Side-chain changes in a minibinder designed against ClpS

The target was the bacterial ATP-dependent Clp protease adapter protein ClpS.

Target sequence: METIDNAATARLSDPRPRATGDDAERGPGRDEGVAIAPAKPKLKRPPLYRVILLNDDYTPMEFVVEVLERFFSMNRDKATQVMLAVHTQGKGVCGIYPRDIAETKAAQVNQCAKEHQHPLLCEVEPAQDDEE

Starting binder sequence: DDDDSDSEELLDRFLRFLNEFQEYERKLSKGELTREEMEEFMEEFRSGKFKKLMRNIEKLFKKNEDFNPDLFKAFRRWFKKRFRNVIRKYRRQ

Folding the sequences together gives this model.
Amino acid sequence: METIDNAATARLSDPRPRATGDDAERGPGRDEGVAIAPAKPKLKRPPLYRVILLNDDYTPMEFVVEVLERFFSMNRDKATQVMLAVHTQGKGVCGIYPRDIAETKAAQVNQCAKEHQHPLLCEVEPAQDDEE
Amino acid sequence: DDDDSDSEELLDRFLRFLNEFQEYERKLSKGELTREEMEEFMEEFRSGKFKKLMRNIEKLFKKNEDFNPDLFKAFRRWFKKRFRNVIRKYRRQ
Repeated sequence: METIDNAATARLSDPRPRATGDDAERGPGRDEGVAIAPAKPKLKRPPLYRVILLNDDYTPMEFVVEVLERFFSMNRDKATQVMLAVHTQGKGVCGIYPRDIAETKAAQVNQCAKEHQHPLLCEVEPAQDDEE
Repeated sequence: DDDDSDSEELLDRFLRFLNEFQEYERKLSKGELTREEMEEFMEEFRSGKFKKLMRNIEKLFKKNEDFNPDLFKAFRRWFKKRFRNVIRKYRRQ
């Protein structure tokens, strides 16, 4: 049984019923809006970055799994699932780290791929949860 | 033992099968896929080995609550499409 459908169904044009985040967290439970709370001193978090693998049609899937296990401390089950995401979604998130660590891990992966003559590419991007 | 094998062994079989499929795709694209290799590939499919492997992998992933079933469904669709493409291209060579 075969289905003649487009391989990538990018439905980004549908009217997004997305509710922007938690815009309702200022819920009715808040009562005293009169007191102006000072901005909380914020424990500075380092900016976080996602380390991602990009899909290609030449790097062996097993190599991708081994990279994920070796450099991102994933067990084989998790590494396999991330590898599947790379192939079905075009990219997969390997982890989220402060910038220096993320860049080091991406460099390690890219060097390992180069040494094995695979075109696998690992990149770093700023981490954003539900933001465009 | 084999149908309830160590989860790592099952994952290894899965990854080996996927690696073999990638190799067949590469050989096909270069015109280097022999009839014997294609018949071996097709026999694995016709024998039900692939279907059984996919079912066993799905069972394994379901035992681990980290599994995203939507991802596995997307992968099955992706692989089925690629598999069909291999068959079609081979027949036209």

All structures and binding changes described here were predicted by a computational model, and none was measured.

The first mutant was Leu11Ser, in helix 1 of the binder, where leucine had packed against target Arg76, Asp77 and Thr80. The change was predicted to weaken binding. Serine only grazed Arg76 and Asp77, and binder Asn64 lost its hydrogen bond to Asp77. A small polar side chain was probably too short to cover this stretch of target helix. The starting design remained the incumbent, the best design so far.

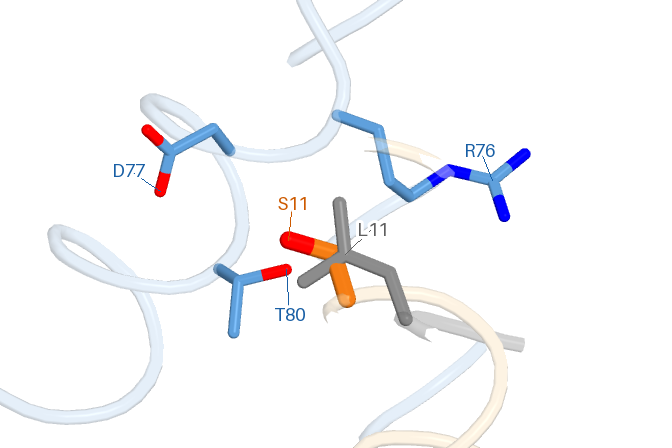
Leu11Ser beside target Arg76, Asp77 and Thr80, with the old side chain in gray, the new one in orange and target residues in blue. The close-ups each come from a single predicted structure, whose polar contacts are dashed; the text follows the consensus of the predictions, so the two can differ.

Leu71Trp replaced a helix 4 leucine that lay against target Gln81, Leu84 and Ala85. With this change, the modelled association seemed to deteriorate. Tryptophan still touched Gln81 and Leu84 but no longer Ala85, suggesting that its broad, rigid ring fitted the surface less closely despite its greater size.

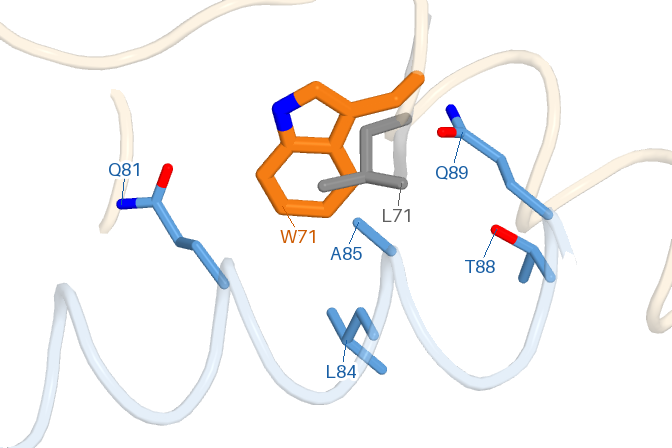
Leu71Trp with target Gln81, Leu84, Ala85, Thr88 and Gln89.

Leu15Gln altered a helix 1 residue that had rested on target Val65. The predictions marked this as probably a worse binder. Glutamine met target Glu62 and hydrogen-bonded to Arg76, but the Val65 contact disappeared, as did the bond from binder Gln22 to the backbone of target Met61. The new polar interaction apparently did not repay these losses and the cost of taking an amide out of water.

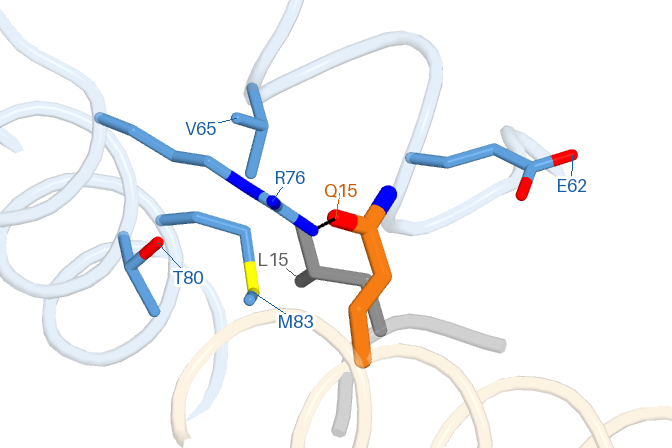
Leu15Gln with target Glu62, Val65, Arg76, Thr80 and Met83.

Leu15Ile exchanged the same leucine, still against target Val65, for its isomer. Predicted affinity stood above that of the incumbent. Isoleucine kept Val65 and also packed against target Glu62 and Arg76. Branching nearer the backbone probably placed the same nonpolar volume where it could meet the carbon portions of those charged side chains. This mutant became the incumbent.

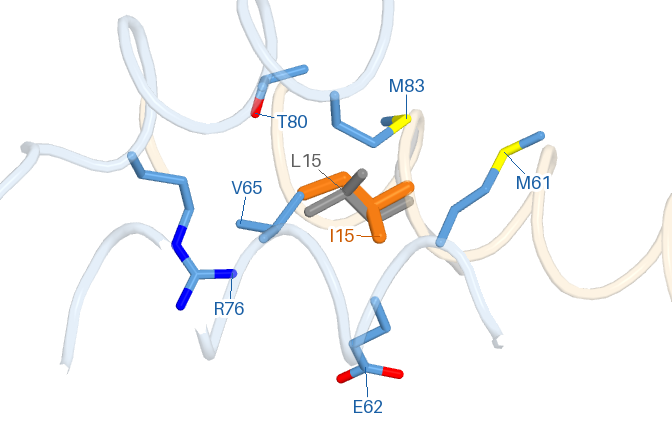
Leu15Ile with target Met61, Glu62, Val65, Arg76, Thr80 and Met83.

Gln22Phe/Asn64Tyr introduced aromatic rings in helix 1 and in a binder loop. Gln22 had hydrogen-bonded to the backbone of target Thr59 and Met61, while Asn64 only brushed Asp77 and Gln81 in the incumbent. In the model, this mutant looked like a large step backward. Phe22 packed on target Met61 and Tyr64 on Asp77. Binder Ile15 shifted from Arg76 toward Met61, and binder Asn19 lost its bonds to the target backbone. Phenylalanine cannot replace an amide's hydrogen bonds, a plausible cost, although the two changes were not separated.

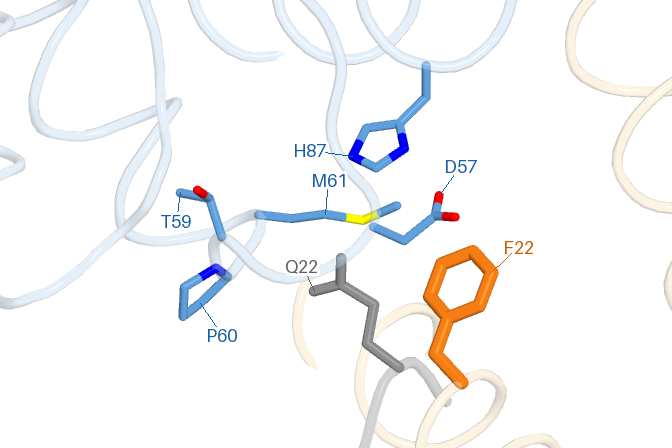
Gln22Phe with target Asp57, Thr59, Pro60, Met61 and His87.

Gln22Arg/Arg26Lys/Phe75Ile changed Gln22 again, together with Arg26, which had bonded to the backbone of target Tyr58, and helix 4 Phe75, which had lain on target Leu84 and Thr88. The combination was predicted to weaken binding greatly. Arg22 touched Asp57 and Met61 and retained the Thr59 backbone bond but not the one to Met61. Lys26 hardly reached the target, while Ile75 kept the partners of phenylalanine. Binder Ile15 also left Arg76, and Asn19 left Glu62. Poorer hydrogen bonding along the target loop may have contributed, but no single change could be blamed.

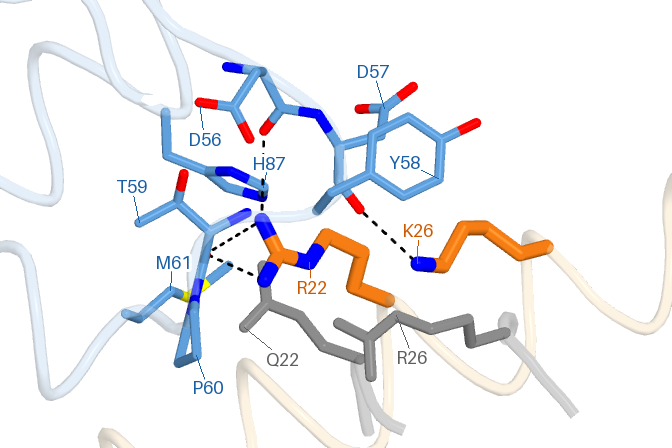
Gln22Arg and Arg26Lys with target Asp57, Tyr58, Thr59, Pro60 and Met61.

Leu11Asn/Ile15Pro/Gln22Ile fell entirely within helix 1. Leu11 had covered target Arg76, Asp77 and Thr80, Ile15 had met Glu62, Val65 and Arg76, and Gln22 had bonded to the target backbone. With these changes, the computed association seemed to deteriorate sharply. The model could not place the binder reliably, so no new contacts could be assigned. Proline tends to disrupt a helix, and the other changes removed a nonpolar side chain and a hydrogen-bonding amide, so any of them could have mattered.

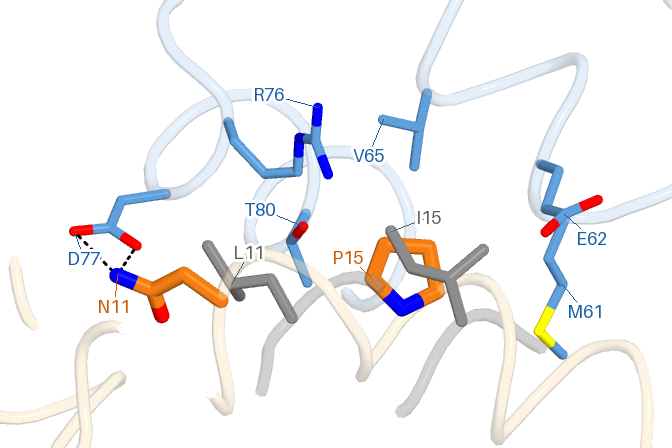
Ile15Pro and Leu11Asn with target Met61, Glu62, Val65, Arg76, Asp77 and Thr80.

Ile15Thr/Arg82Gln replaced the isoleucine against target Glu62, Val65 and Arg76, and a helix 4 arginine that formed a salt bridge with target Asp57. By prediction, this was probably a much worse binder. Thr15 touched Met61 and Glu62 but neither Val65 nor Arg76, and Gln82 found no lasting partner. Binder Asn19 and Gln22 lost backbone bonds, and Trp78 came away from target Met61. Threonine branches like isoleucine but is smaller and polar, while glutamine lacks arginine's charge and reach; either deficit could have contributed.

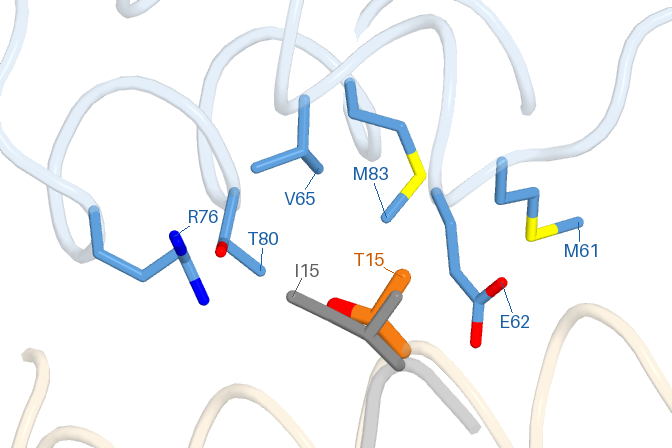
Ile15Thr with target Met61, Glu62, Val65, Arg76, Thr80 and Met83.

Phe14Val/Leu18Ile/Phe67Met altered two helix 1 residues and one in a loop. Phe14 had packed on target Thr80 and Leu84, Leu18 on Met61, and Phe67 had scarcely met Gln81. Predicted affinity stood far below that of the incumbent. Val14 made no consistent contact, Ile18 touched Met61 and His87, and Met67 packed on Gln81. Binder Gln22 and Leu60 gained partners, but Ile15 lost Val65 and Arg76. Removing the large ring at position 14 may have left a gap and shifted the helix, though that change was not tested alone.

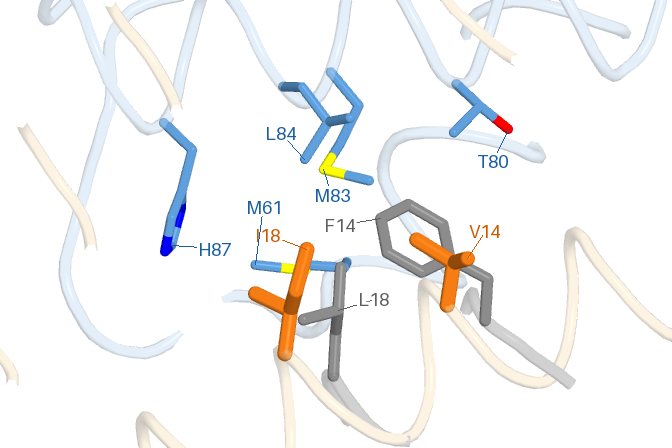
Leu18Ile and Phe14Val with target Met61, Thr80, Met83, Leu84 and His87.

Ile15Leu/Phe61Leu/Leu71Arg restored the original residue at position 15, where isoleucine had met target Glu62, Val65 and Arg76. It also changed helix 3 Phe61, which had spanned target Asp77, Thr80, Gln81 and Leu84, and Leu71, then against Gln81 and Ala85. The modelled mutant looked like a substantial setback. Leu15 lost Arg76, Leu61 lost Thr80 and Leu84, and Arg71 touched only Ala85, although binder Asn64 and Phe72 gained contacts. Leucine had already ranked below isoleucine at position 15, and thinner nonpolar packing at the other sites probably added to the cost.

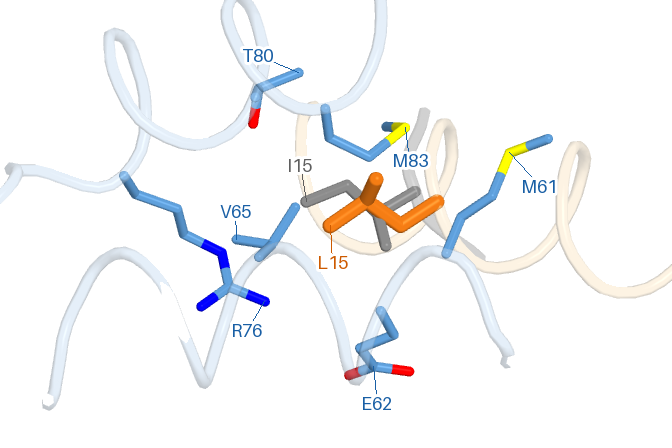
Ile15Leu with target Met61, Glu62, Val65, Arg76, Thr80 and Met83.

Asp12Gln/Gln22Gly changed the helix 1 aspartate that formed a salt bridge with target Arg76 and the glutamine bonded to the backbone of Thr59 and Met61. The pair was predicted to weaken binding severely. Neither new residue held a stable contact. Binder Ile15 moved from Arg76 toward Met61, and although Arg26 packed on target Tyr58, Arg82 lost its salt bridge to Asp57. Polar anchors had gone from two parts of the helix, and glycine may also have made it less stable.

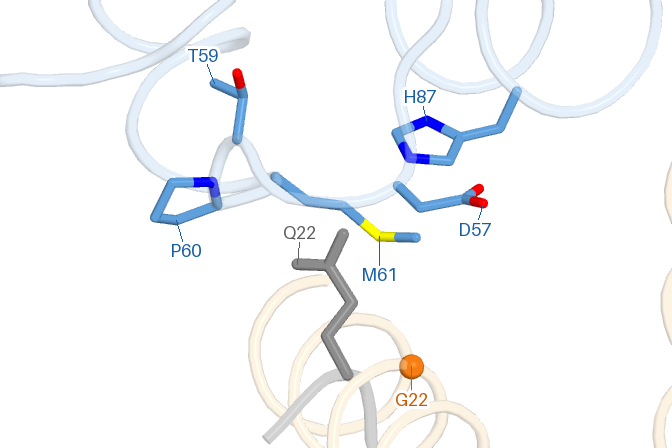
Gln22Gly with target Asp57, Thr59, Pro60, Met61 and His87.

Asn19Thr/Lys30Glu also lay in helix 1. Asn19 had hydrogen-bonded to the backbone of target Met61 and Glu62, and had both bonded to and packed on the Glu62 side chain; Lys30 had no regular partner. With these changes, the predicted association seemed to improve. Thr19 retained only the bond to the Glu62 backbone, and Glu30 remained clear of the target. The contacts did not explain the gain, which could have come from either change. Both were carried forward in the new incumbent.

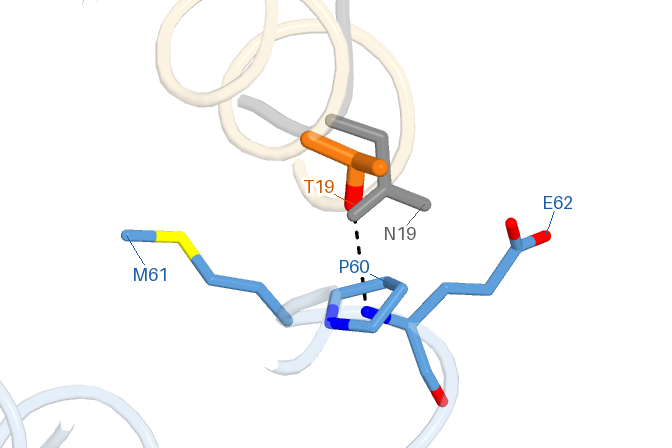
Asn19Thr with target Pro60, Met61 and Glu62.

Asp12Thr/Lys62Glu/Phe67Leu replaced the aspartate paired with target Arg76, a helix 3 lysine without a steady partner, and the loop phenylalanine that skimmed target Gln81. The model indicated that this was probably a better binder. Thr12 hydrogen-bonded to Arg76, which now formed a salt bridge with binder Glu8, while binder Glu62 stayed out of contact. Leu67 packed on target Asp77 and Gln81, and the backbone of binder Asp66 bonded to Gln81, although Phe61 lost Asp77 and Thr80. A closer-fitting loop and a new acidic partner for Arg76 may both have helped, but the credit could not be divided. All three changes entered the incumbent.

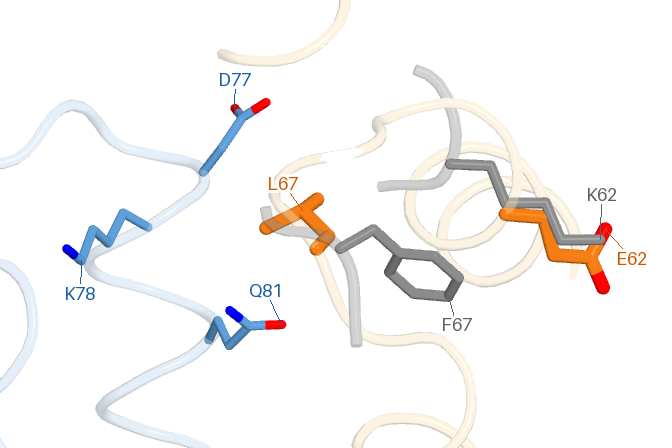
Phe67Leu and Lys62Glu with target Asp77, Lys78 and Gln81.

Asn68Gln/Leu71Met/Phe75Tyr made conservative changes in that loop and helix 4. The Asn68 backbone had bonded to target Gln81, Leu71 had packed on Gln81, Leu84 and Ala85, and Phe75 on Leu84 and Thr88. Predicted affinity stood below that of the incumbent. The new residues kept all these contacts, and Gln68 added packing on Gln81, but the backbone bond from binder Asp66 to Gln81 was lost. A small displacement of the loop was one possible cause; otherwise the contacts offered little explanation.

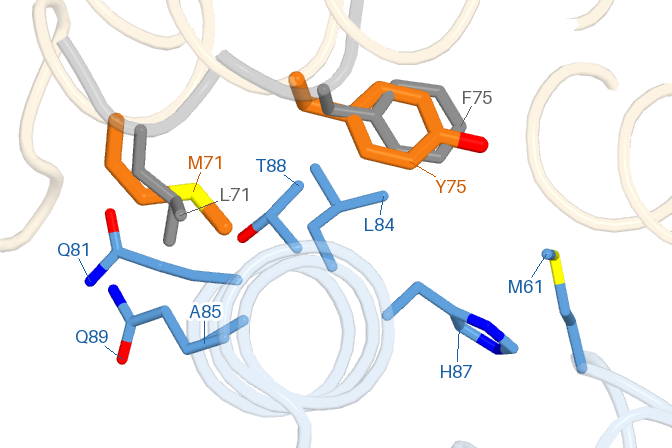
Leu71Met and Phe75Tyr with target Gln81, Leu84, Ala85, His87 and Thr88.

Glu8Asp/Ala74Glu shortened the helix 1 glutamate that packed and paired with target Arg76, and lengthened a helix 4 alanine that lightly touched target Thr88. In the predictions, this mutant looked about even with the incumbent. Asp8 lost the salt bridge and sat near the like charge of target Asp77, whereas Glu74 packed on Thr88 and hydrogen-bonded to Gln89. A loss and a gain may have cancelled, or both may have been small. Neither change was kept.

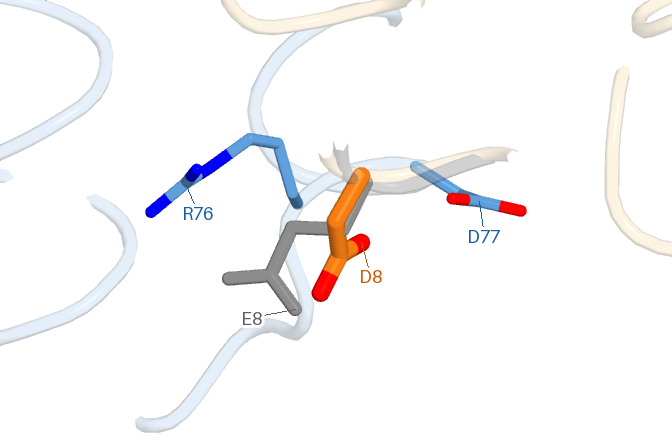
Glu8Asp with target Arg76 and Asp77.

Asn85Asp placed a negative charge at a helix 4 position that had no persistent contact with the target. It was predicted to leave binding essentially unchanged. Aspartate likewise found no partner, probably lying too far from the target to matter, and the incumbent was retained.

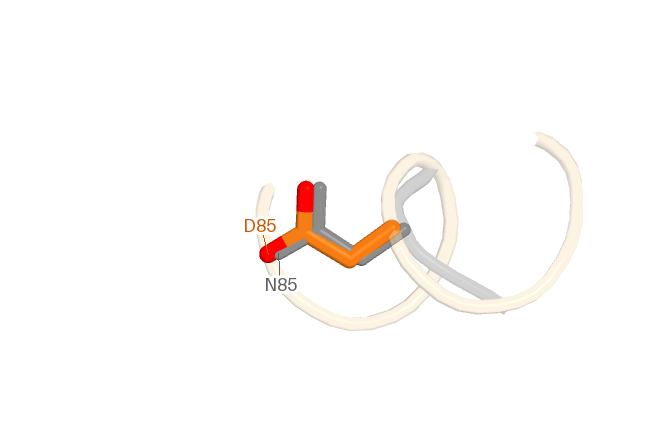
Asn85Asp, with no target residue close enough to be drawn.

The best design overall carried Asp12Thr/Leu15Ile/Asn19Thr/Lys30Glu/Lys62Glu/Phe67Leu. Its interface was modelled with confidence, and it was predicted to bind far better than the starting design.

Final binder sequence: DDDDSDSEELLTRFIRFLTEFQEYERKLSEGELTREEMEEFMEEFRSGKFKKLMRNIEKLFEKNEDLNPDLFKAFRRWFKKRFRNVIRKYRRQ

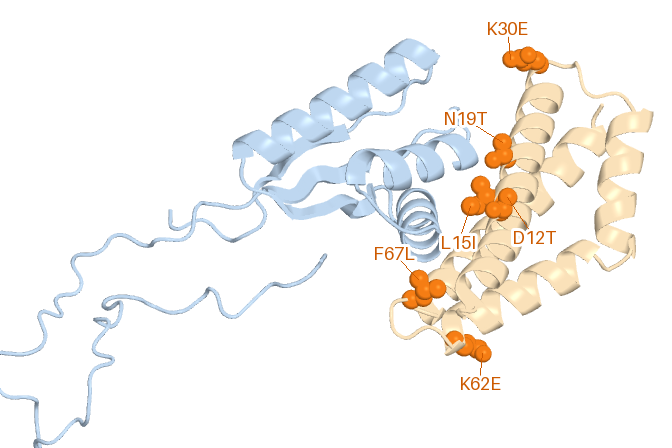
The whole final complex, with the target in pale blue, the binder in pale orange and side chains that differ from the start as orange spheres.

The predictions favored a binder that covered the target's helices with closely fitted nonpolar side chains. The clearest preferences, drawn from single changes, were leucine at binder position 11 against target Arg76, Asp77 and Thr80, isoleucine at 15 against Glu62, Val65 and Arg76, and leucine at 71 against Gln81, Leu84 and Ala85. Binder Phe14, Phe61 and Phe75 surrounded target Leu84, while Leu18 and Trp78 met Met61 and Leu67 lay on Asp77 and Gln81, although none of these was varied alone.

Around this packing, the favored design placed polar groups against specific partners. Binder Gln22 and Thr19 bonded to the target backbone at Thr59, Met61 and Glu62, and every mutant that replaced Gln22 fared much worse, always in company with other changes. Binder Glu8 and Thr12 engaged target Arg76, Arg82 paired with Asp57, and the loop backbone at positions 66 and 68 bonded to Gln81. The predictions argued against polar residues at 11 and 15 and tryptophan at 71, and, less directly, against smaller side chains at 14 and 61, proline or glycine within helix 1, and trading bonds to the target backbone for bulk.